The target was a cupin type-2 domain-containing protein from the Terrabacteria group.

Target sequence: MGYFVSKNNVKGTQKEGHISYPMLDANNGCKAGFCSGITFYTCTEYSPPGRHDDQEGFIVMEGKGWAKVDNEEFRLKPDVCFVAPAGITHSIKRDPDSEYVKVCWFHGAI

Starting nanobody, numbered sequentially along the chain: QVQLQESGGGLVQPGGSLRLSCAASGTILSRNYMGWYRQAPGKERELVASIVSGDITGYAESVEGRFTISRDNVKNTLYLQMNSLKPEDTAMYYCRDISRKSWGQGTQVTVSS

Here is the predicted structure of the unmutated complex.
Amino acid sequence: MGYFVSKNNVKGTQKEGHISYPMLDANNGCKAGFCSGITFYTCTEYSPPGRHDDQEGFIVMEGKGWAKVDNEEFRLKPDVCFVAPAGITHSIKRDPDSEYVKVCWFHGAI
Amino acid sequence: QVQLQESGGGLVQPGGSLRLSCAASGTILSRNYMGWYRQAPGKERELVASIVSGDITGYAESVEGRFTISRDNVKNTLYLQMNSLKPEDTAMYYCRDISRKSWGQGTQVTVSS
């Protein structure tokens, strides 16, 4: 059981409009649904929204774009932090001149 | 104008390997969001591998661990290394410059005994 993982040792999973790197999970000692990873959003239009039974937090690491959580739309740039509460839809898109929006995400208790 | 030319398709036995190439002109692959798509008979075109700047790559679950996308920036060429091929991988394979919404003409891959 390891306490750390590098993205360079994780294979990216292609989803619609983004490449996701799940990183920390139960294999690292995470419990009660706690997990974290990095995702690169590559689409310029909102893809189908995500929704989870738990809450998901995001920290924008690189790039510029937009997020929509429920019906609220807001600007993304580095150091923006936001939450998608349990059962609430979210989606992310990049600006045309940003190659991607890179986010750290984490799931927590309801 | 962007032109993408695929090559390297063919007939191969199950368990075999092929490497697809996509030569590009009119664009610089090293800066673009690129992908390999496939379309099996009667199916929709699906994205199986993509590459963004640097070492950021993504794979569909159906090909993970078997396919590797890469590029050669000197030759301006995108590659798809396909190992452990299965009959289900039979499809027309297309190179796409996703950023520019440009498609290649496709190369056929047939995996059969």

The structures and binding effects described here, however plausible, were computed and never measured.

The first trial combined Tyr33Gln in the binder's CDR1 with Ile56Ser in CDR2. Tyr33 had hydrogen-bonded to and rested against target Thr42, while Ile56 had lain against target Phe40 and Tyr100. The pair greatly weakened predicted binding to the target. No reliable bound arrangement emerged, perhaps because both changes removed nonpolar surface from the interface.

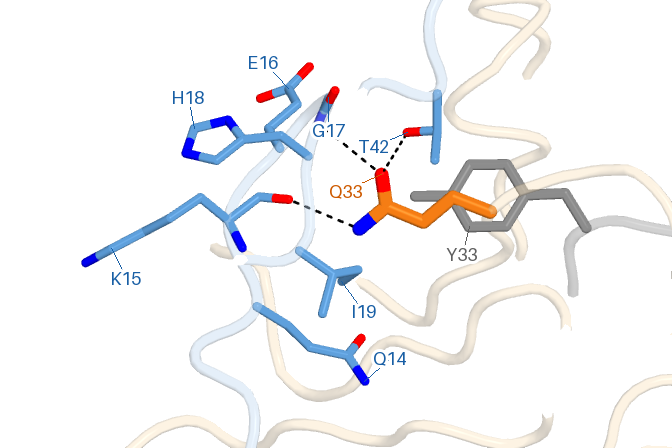
Tyr33Gln near target Ile19 and Thr42, with the old side chain in gray, the new one in orange and target residues in blue. In every panel, a dashed line is a polar contact in that particular model; the text goes by what most predictions agree on, which may be fewer bonds.

Next, Ser53Thr and Gly58Asn were examined in CDR2 of the starting design. Ser53 had made a backbone hydrogen bond to target Glu99, and Gly58 had grazed target Gly12, Gln14 and Ile19. Modelled binding was sharply diminished. The binder could not be placed with confidence, and added bulk at either position may have been responsible.

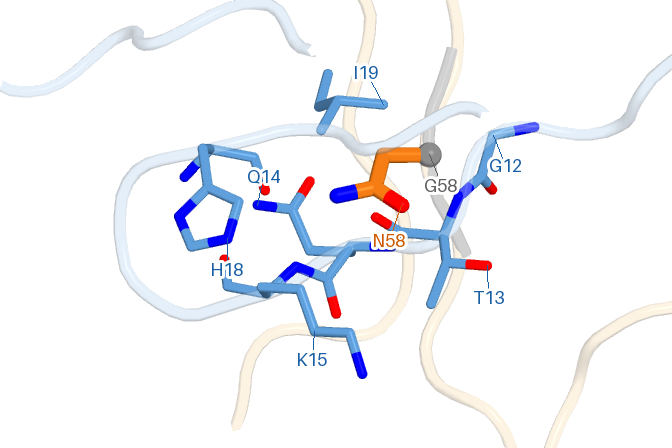
Gly58Asn laid onto the earlier design's pose, beside target Gly12, Gln14 and Ile19.

The third trial brought together Leu29Val, Val52Leu, Ile56Val and Ile98Phe. In CDR2, Val52 had touched target Glu99 and Tyr100, and Ile56 target Phe40 and Tyr100. Leu29 in CDR1 and Ile98 in CDR3 had made no lasting contact. Per the model, the set probably enhanced recognition of the target, and it became the current lead.

Leu52 now lay against target Ile19, Phe40, Thr42 and Tyr100, Val56 met target Tyr21 and Phe40, and framework Glu64 reached target Lys11. Binder positions 29 and 98 still had no steady partner. A longer side chain at 52 and a shorter one at 56 plausibly fitted this largely hydrophobic patch better, though no change was isolated.

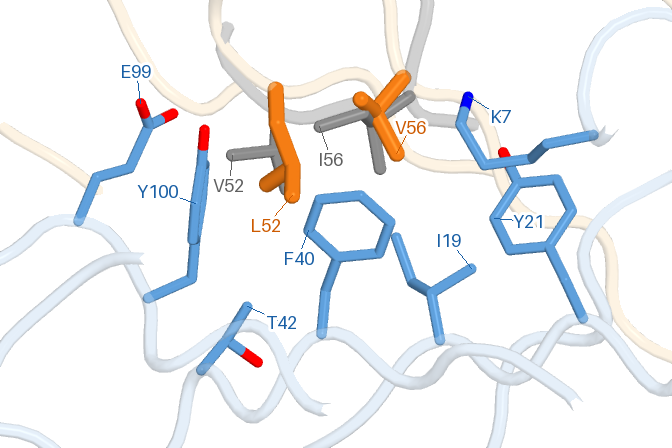
Val52Leu and Ile56Val with target Ile19, Tyr21, Phe40 and Tyr100.

Gly58Gln was then tried alone, replacing the glycine that skimmed target Gly12, Gln14 and Ile19. Introducing it gave a steep decline in predicted binding. No convincing complex formed. Glycine has no side chain, so it may have allowed a close approach that glutamine obstructed.

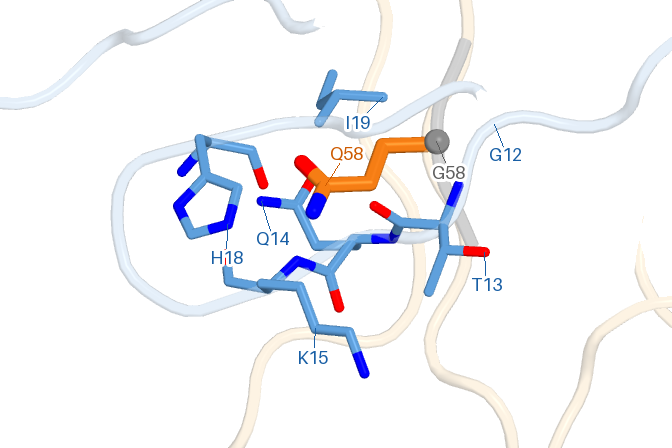
Gly58Gln overlaid on the earlier design's pose, near target Gly12, Gln14 and Ile19.

The fifth trial paired Gly58Tyr, at that same spot, with Tyr59Leu in CDR2. The backbone of Tyr59 had hydrogen-bonded to the backbone of target Gly12 and Gln14. These changes severely weakened computed binding. The model found no dependable placement, possibly because a ring at binder position 58 held the two backbones apart, although the leucine could also have contributed.

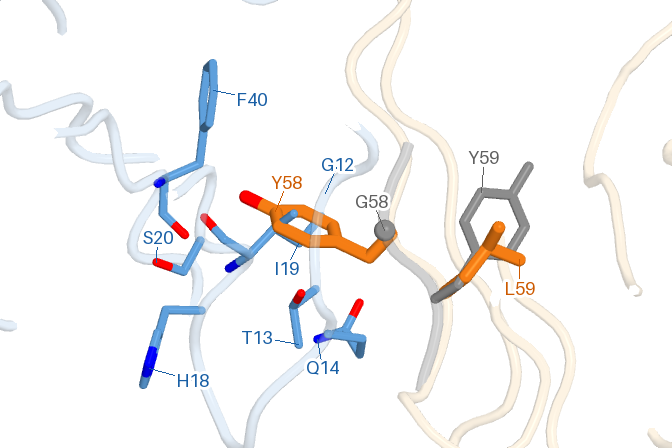
Gly58Tyr and Tyr59Leu laid onto the earlier design's pose, with target Gly12, Gln14 and Ile19.

The sixth trial examined Asn32Asp, Ser53Thr, Val56Ile and Tyr59Trp. Asn32 in CDR1 had lacked a steady partner, Ser53 had hydrogen-bonded to target Glu99, Val56 had touched target Tyr21 and Phe40, and Tyr59 had paired with the target backbone. Predicted binding was greatly diminished. With no trustworthy complex to inspect, the loss could not be traced to any one change.

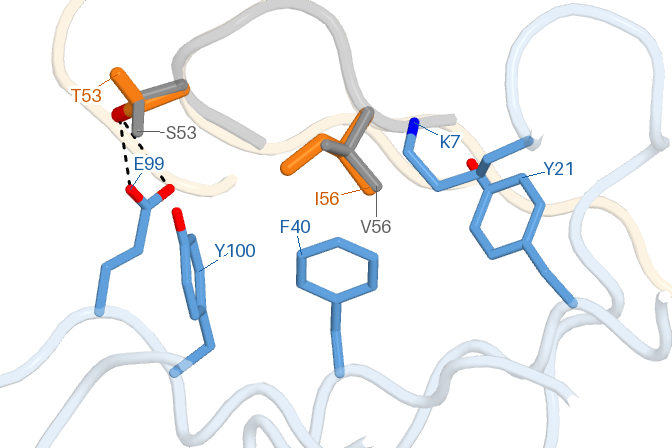
Val56Ile and Ser53Thr with target Tyr21, Phe40 and Glu99.

Gly54Ile altered a CDR2 residue that had made no stable contact with the target. According to the model, it probably improved recognition, and it was carried into the current lead. Ile54 rested against target Tyr100, while binder Tyr33 gained contact with target Glu99 and binder Leu52 lost its contact with target Thr42. The likely benefit was that a branched hydrocarbon covered aromatic surface that glycine could not reach.

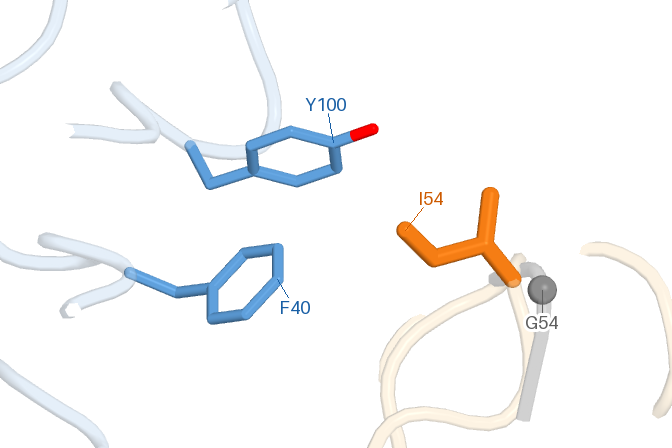
Gly54Ile with target Phe40 and Tyr100.

The eighth trial joined Asp55Gly in CDR2 to Ser99Thr in CDR3. Neither old residue had consistently touched the target. The result was an improvement in predicted binding, and both changes entered the current lead. Binder Thr99 only brushed target Glu99 and Gly55 found no partner, so the contacts explained little. Glycine may have eased the turn of the loop, or losing a negative charge may have helped.

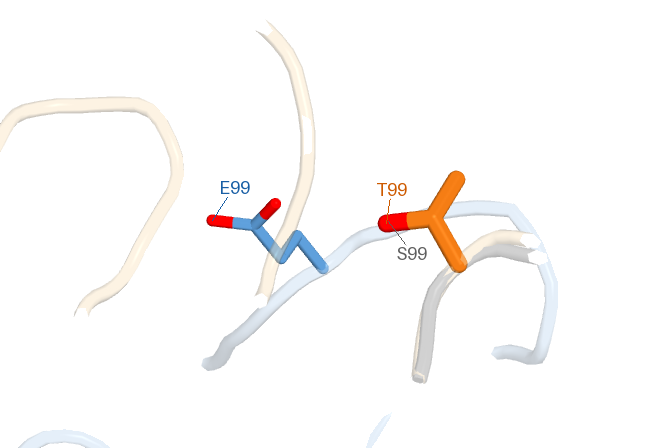
Binder change Ser99Thr beside target Glu99.

Val56Ile, made alone, restored the starting residue where valine had nestled against target Tyr21 and Phe40. It weakened modelled binding, so valine stayed. Isoleucine touched the same rings, and framework Glu61 gained contact with target Thr13. The contacts did not account for the loss, but the extra carbon may have fitted less comfortably against the rings.

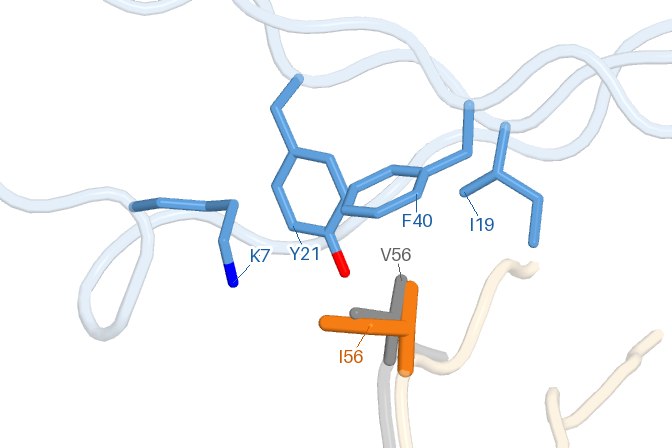
Val56Ile with target Tyr21 and Phe40.

The tenth trial examined Tyr59Ser, at the residue whose backbone bonded to target Gly12 and Gln14. Predicted binding was essentially unaffected, and the current lead kept its tyrosine. Serine preserved the same hydrogen bonds, and binder Glu61 again touched target Thr13. This position appeared to work through its main chain, which would explain why the ring was dispensable.

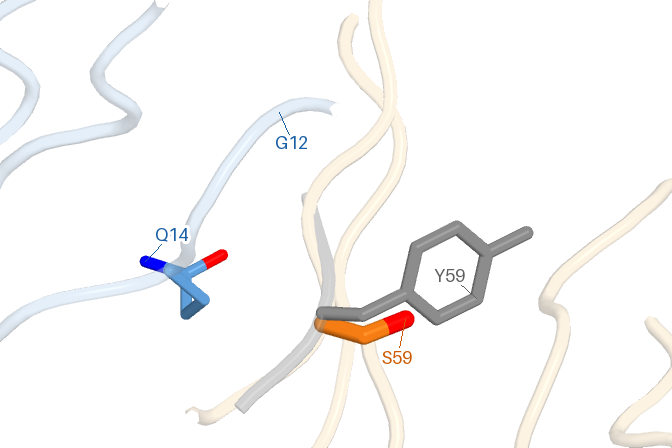
Tyr59Ser with target Gly12 and Gln14.

Tyr33Lys replaced the CDR1 ring that had hydrogen-bonded to target Thr42 and leaned on both that residue and target Glu99. Per the model, it probably impaired recognition, and by a wide margin. The binder had no well-defined position afterward. Although lysine can pair with glutamate, its flexible chain presumably could not substitute for the flat ring and hydroxyl of tyrosine.

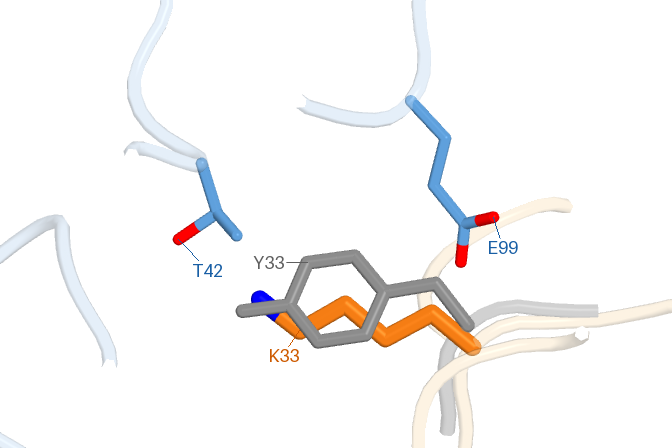
Tyr33Lys with target Thr42 and Glu99.

The twelfth trial made Asn32Arg, Tyr33Phe, Thr57Val and Gly58Tyr. In CDR1, Asn32 had by now come to graze target Glu99, and Tyr33 had engaged target Thr42 and Glu99. In CDR2, Thr57 had made a backbone hydrogen bond to target Tyr21, and Gly58 had skirted target Gly12, Gln14 and Ile19. What followed was a large decline in computed binding. No credible complex remained. Crowding at binder position 58 and loss of the Tyr33 hydroxyl were both possible causes.

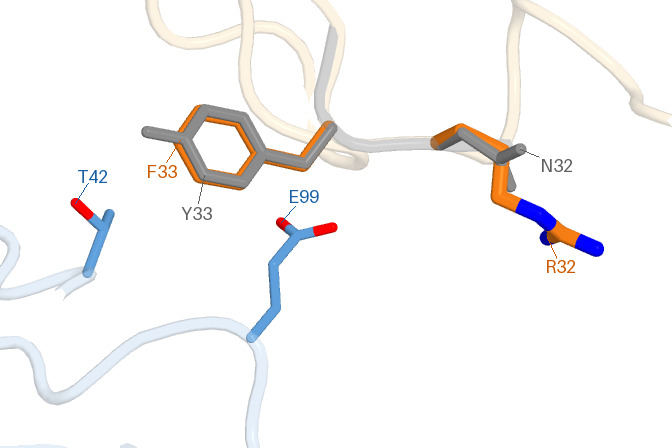
Tyr33Phe and Asn32Arg overlaid on the earlier design's pose, near target Thr42 and Glu99.

Arg31Lys in CDR1 and Arg100Lys in CDR3 exchanged residues that had no persistent contact with the target. They left predicted binding about the same and were not kept. Neither lysine engaged the target, and preserving the positive charge at uninvolved positions probably disturbed little.

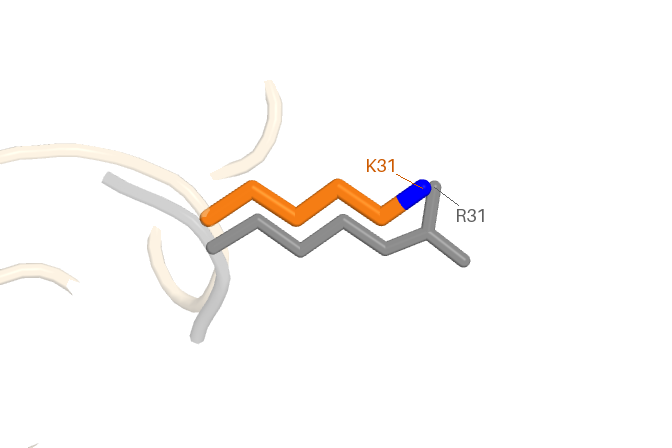
Arg31Lys, with no target residue close enough to be drawn.

Next under examination was Ser50Asp, at a CDR2 serine that had hydrogen-bonded to target Gln14. Modelled binding was heavily diminished. Aspartate kept that bond and even added contact with target Ile19, so the contacts alone did not explain the result. A likely cost was stripping water from a charged group next to a hydrophobic side chain.

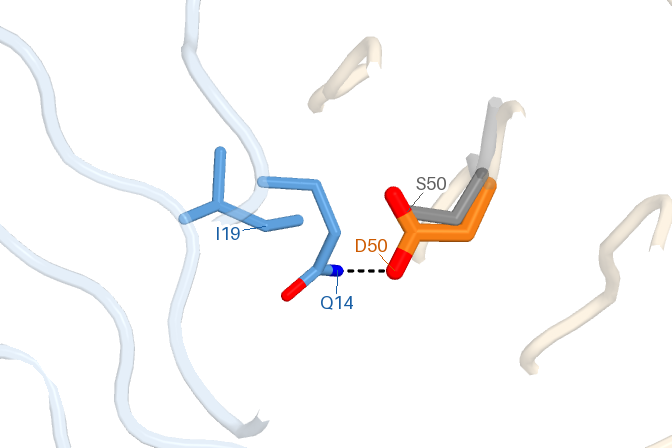
Ser50Asp with target Gln14 and Ile19.

The fifteenth trial combined Asn32His, Leu52Met, Gly58Gln and Tyr59Gln. Asn32 had brushed target Glu99, Leu52 had sat against target Ile19, Phe40 and Tyr100, and Gly58 and Tyr59 had run alongside target Gly12 and Gln14. The model indicated that recognition was probably much impaired. It settled on no clear arrangement. Gly58Gln had done similar damage alone and may have sufficed here, leaving the other changes hard to judge.

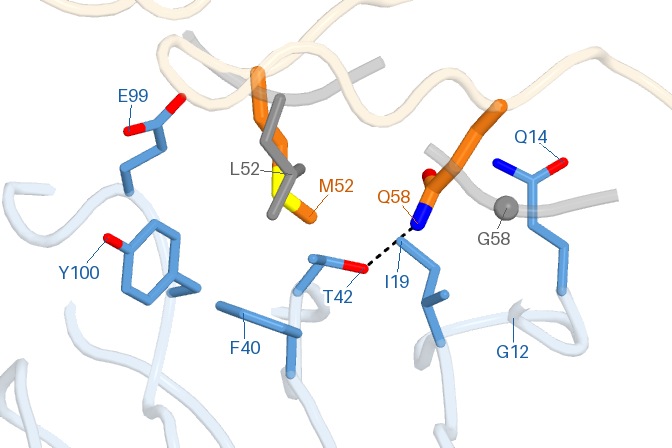
Leu52Met and Gly58Gln with target Gln14, Ile19, Phe40 and Tyr100.

Val29Leu, Leu52Val, Ile54Leu and Val56Ile came next. Val29 had lacked a steady contact, while Leu52, Ile54 and Val56 had together covered target Ile19, Tyr21, Phe40 and Tyr100. Introducing the set brought a sharp drop in predicted binding. The binder could no longer be placed reliably. Since every replacement was still hydrophobic, side-chain shape seemed to matter as well as oiliness.

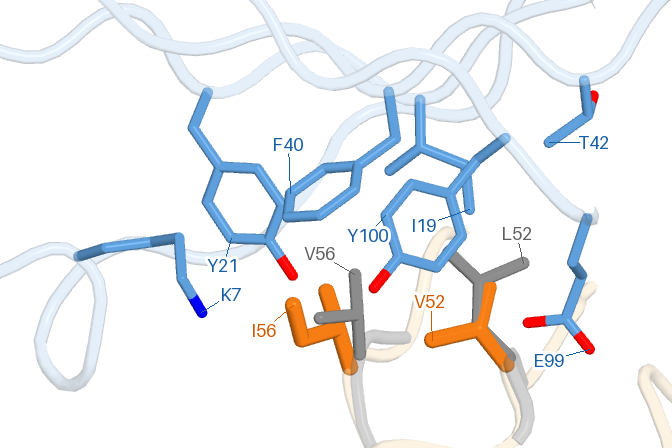
Leu52Val and Val56Ile laid onto the earlier design's pose, with target Ile19, Tyr21, Phe40 and Tyr100.

The seventeenth trial paired Asn32Arg with Thr57Leu. Asn32 had lightly touched target Glu99, and Thr57 had formed a backbone hydrogen bond to target Tyr21. The pair weakened computed binding. Both contacts survived, leaving the cause unclear. Arginine gained no salt bridge, and leucine may have supported an extended backbone less well than the beta-branched threonine.

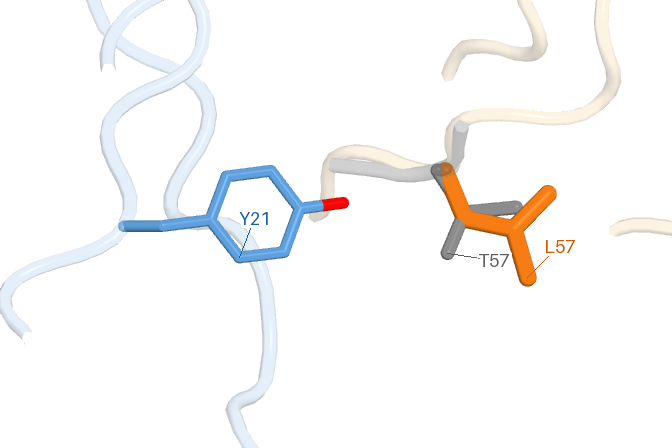
Thr57Leu beside target Tyr21.

Leu52Val and Val56Ile were then examined by themselves. Leu52 had contacted target Ile19, Phe40 and Tyr100, and Val56 target Tyr21 and Phe40. Predicted binding was greatly diminished, and no dependable complex emerged. Val56Ile alone had cost less, suggesting that shortening Leu52 added to the damage. The starting design had bound in the model with Val52 and Ile56, so their effect probably depended on the surrounding residues.

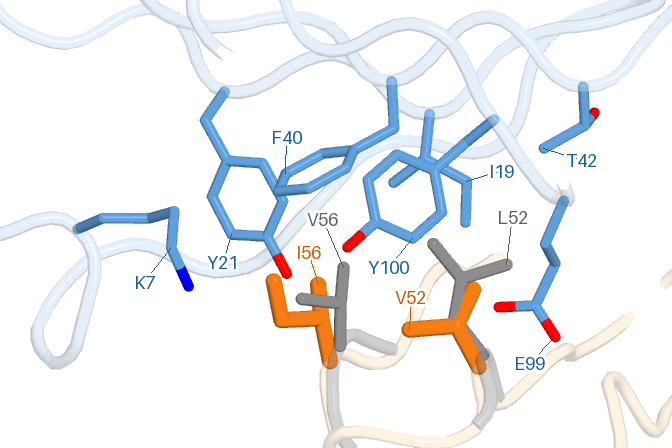
Leu52Val and Val56Ile overlaid on the earlier design's pose, near target Ile19, Tyr21, Phe40 and Tyr100.

The nineteenth trial made Arg31Lys and Asn32Ser in CDR1, with Arg100Lys and Lys101Asp in CDR3. Of the old residues, only Asn32 had even a slight regular contact, with target Glu99. Per the model, these changes probably left recognition intact, and the current lead was retained. None of the new residues held a contact, which may be why even a charge reversal was tolerated.

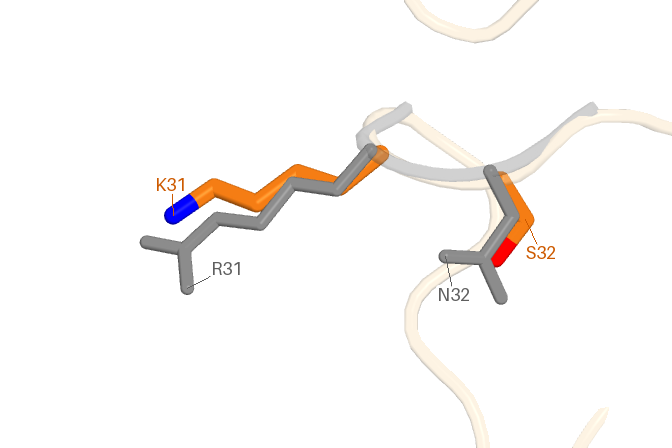
Asn32Ser and Arg31Lys, with no target residue near enough to be drawn.

The best design overall came from the eighth trial and carried Leu29Val, Val52Leu, Gly54Ile, Asp55Gly, Ile56Val, Ile98Phe and Ser99Thr. Its predicted binding was far better than that of the starting design, with moderate confidence in the modelled interface.

Final sequence: QVQLQESGGGLVQPGGSLRLSCAASGTIVSRNYMGWYRQAPGKERELVASILSIGVTGYAESVEGRFTISRDNVKNTLYLQMNSLKPEDTAMYYCRDFTRKSWGQGTQVTVSS

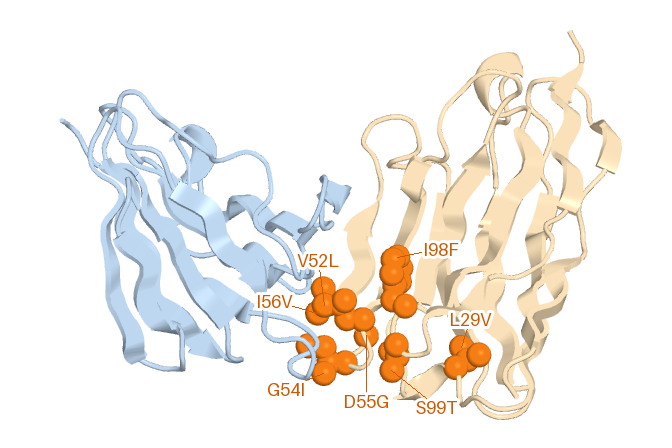
The whole final complex, with the target in pale blue, the binder in pale orange and side chains that differ from the start as orange spheres.

Against this target, the predictions favored a binder whose CDR2 fitted closely over target Ile19, Tyr21, Phe40 and Tyr100. That meant aliphatic side chains of particular sizes: leucine at binder position 52, isoleucine at 54 and the smaller valine at 56. Around this patch, they favored binder Tyr33 against target Thr42 and Glu99, and a small, neutral Ser50 bonded to target Gln14. The best design also kept Ser53 bonded to target Glu99 and Thr57 to target Tyr21, though neither was varied alone, and its framework Glu61 formed a salt bridge with target Lys15. Binder position 59 paired with the target backbone and accepted either tyrosine or serine.

The predictions argued against a side chain at binder position 58, since every variant without that glycine fared far worse. They also disfavored aspartate at 50, lysine at 33 and a return to isoleucine at 56, especially alongside valine at 52. The changes tried at binder positions 31, 100 and 101, which had no steady contact with the target, made little predicted difference.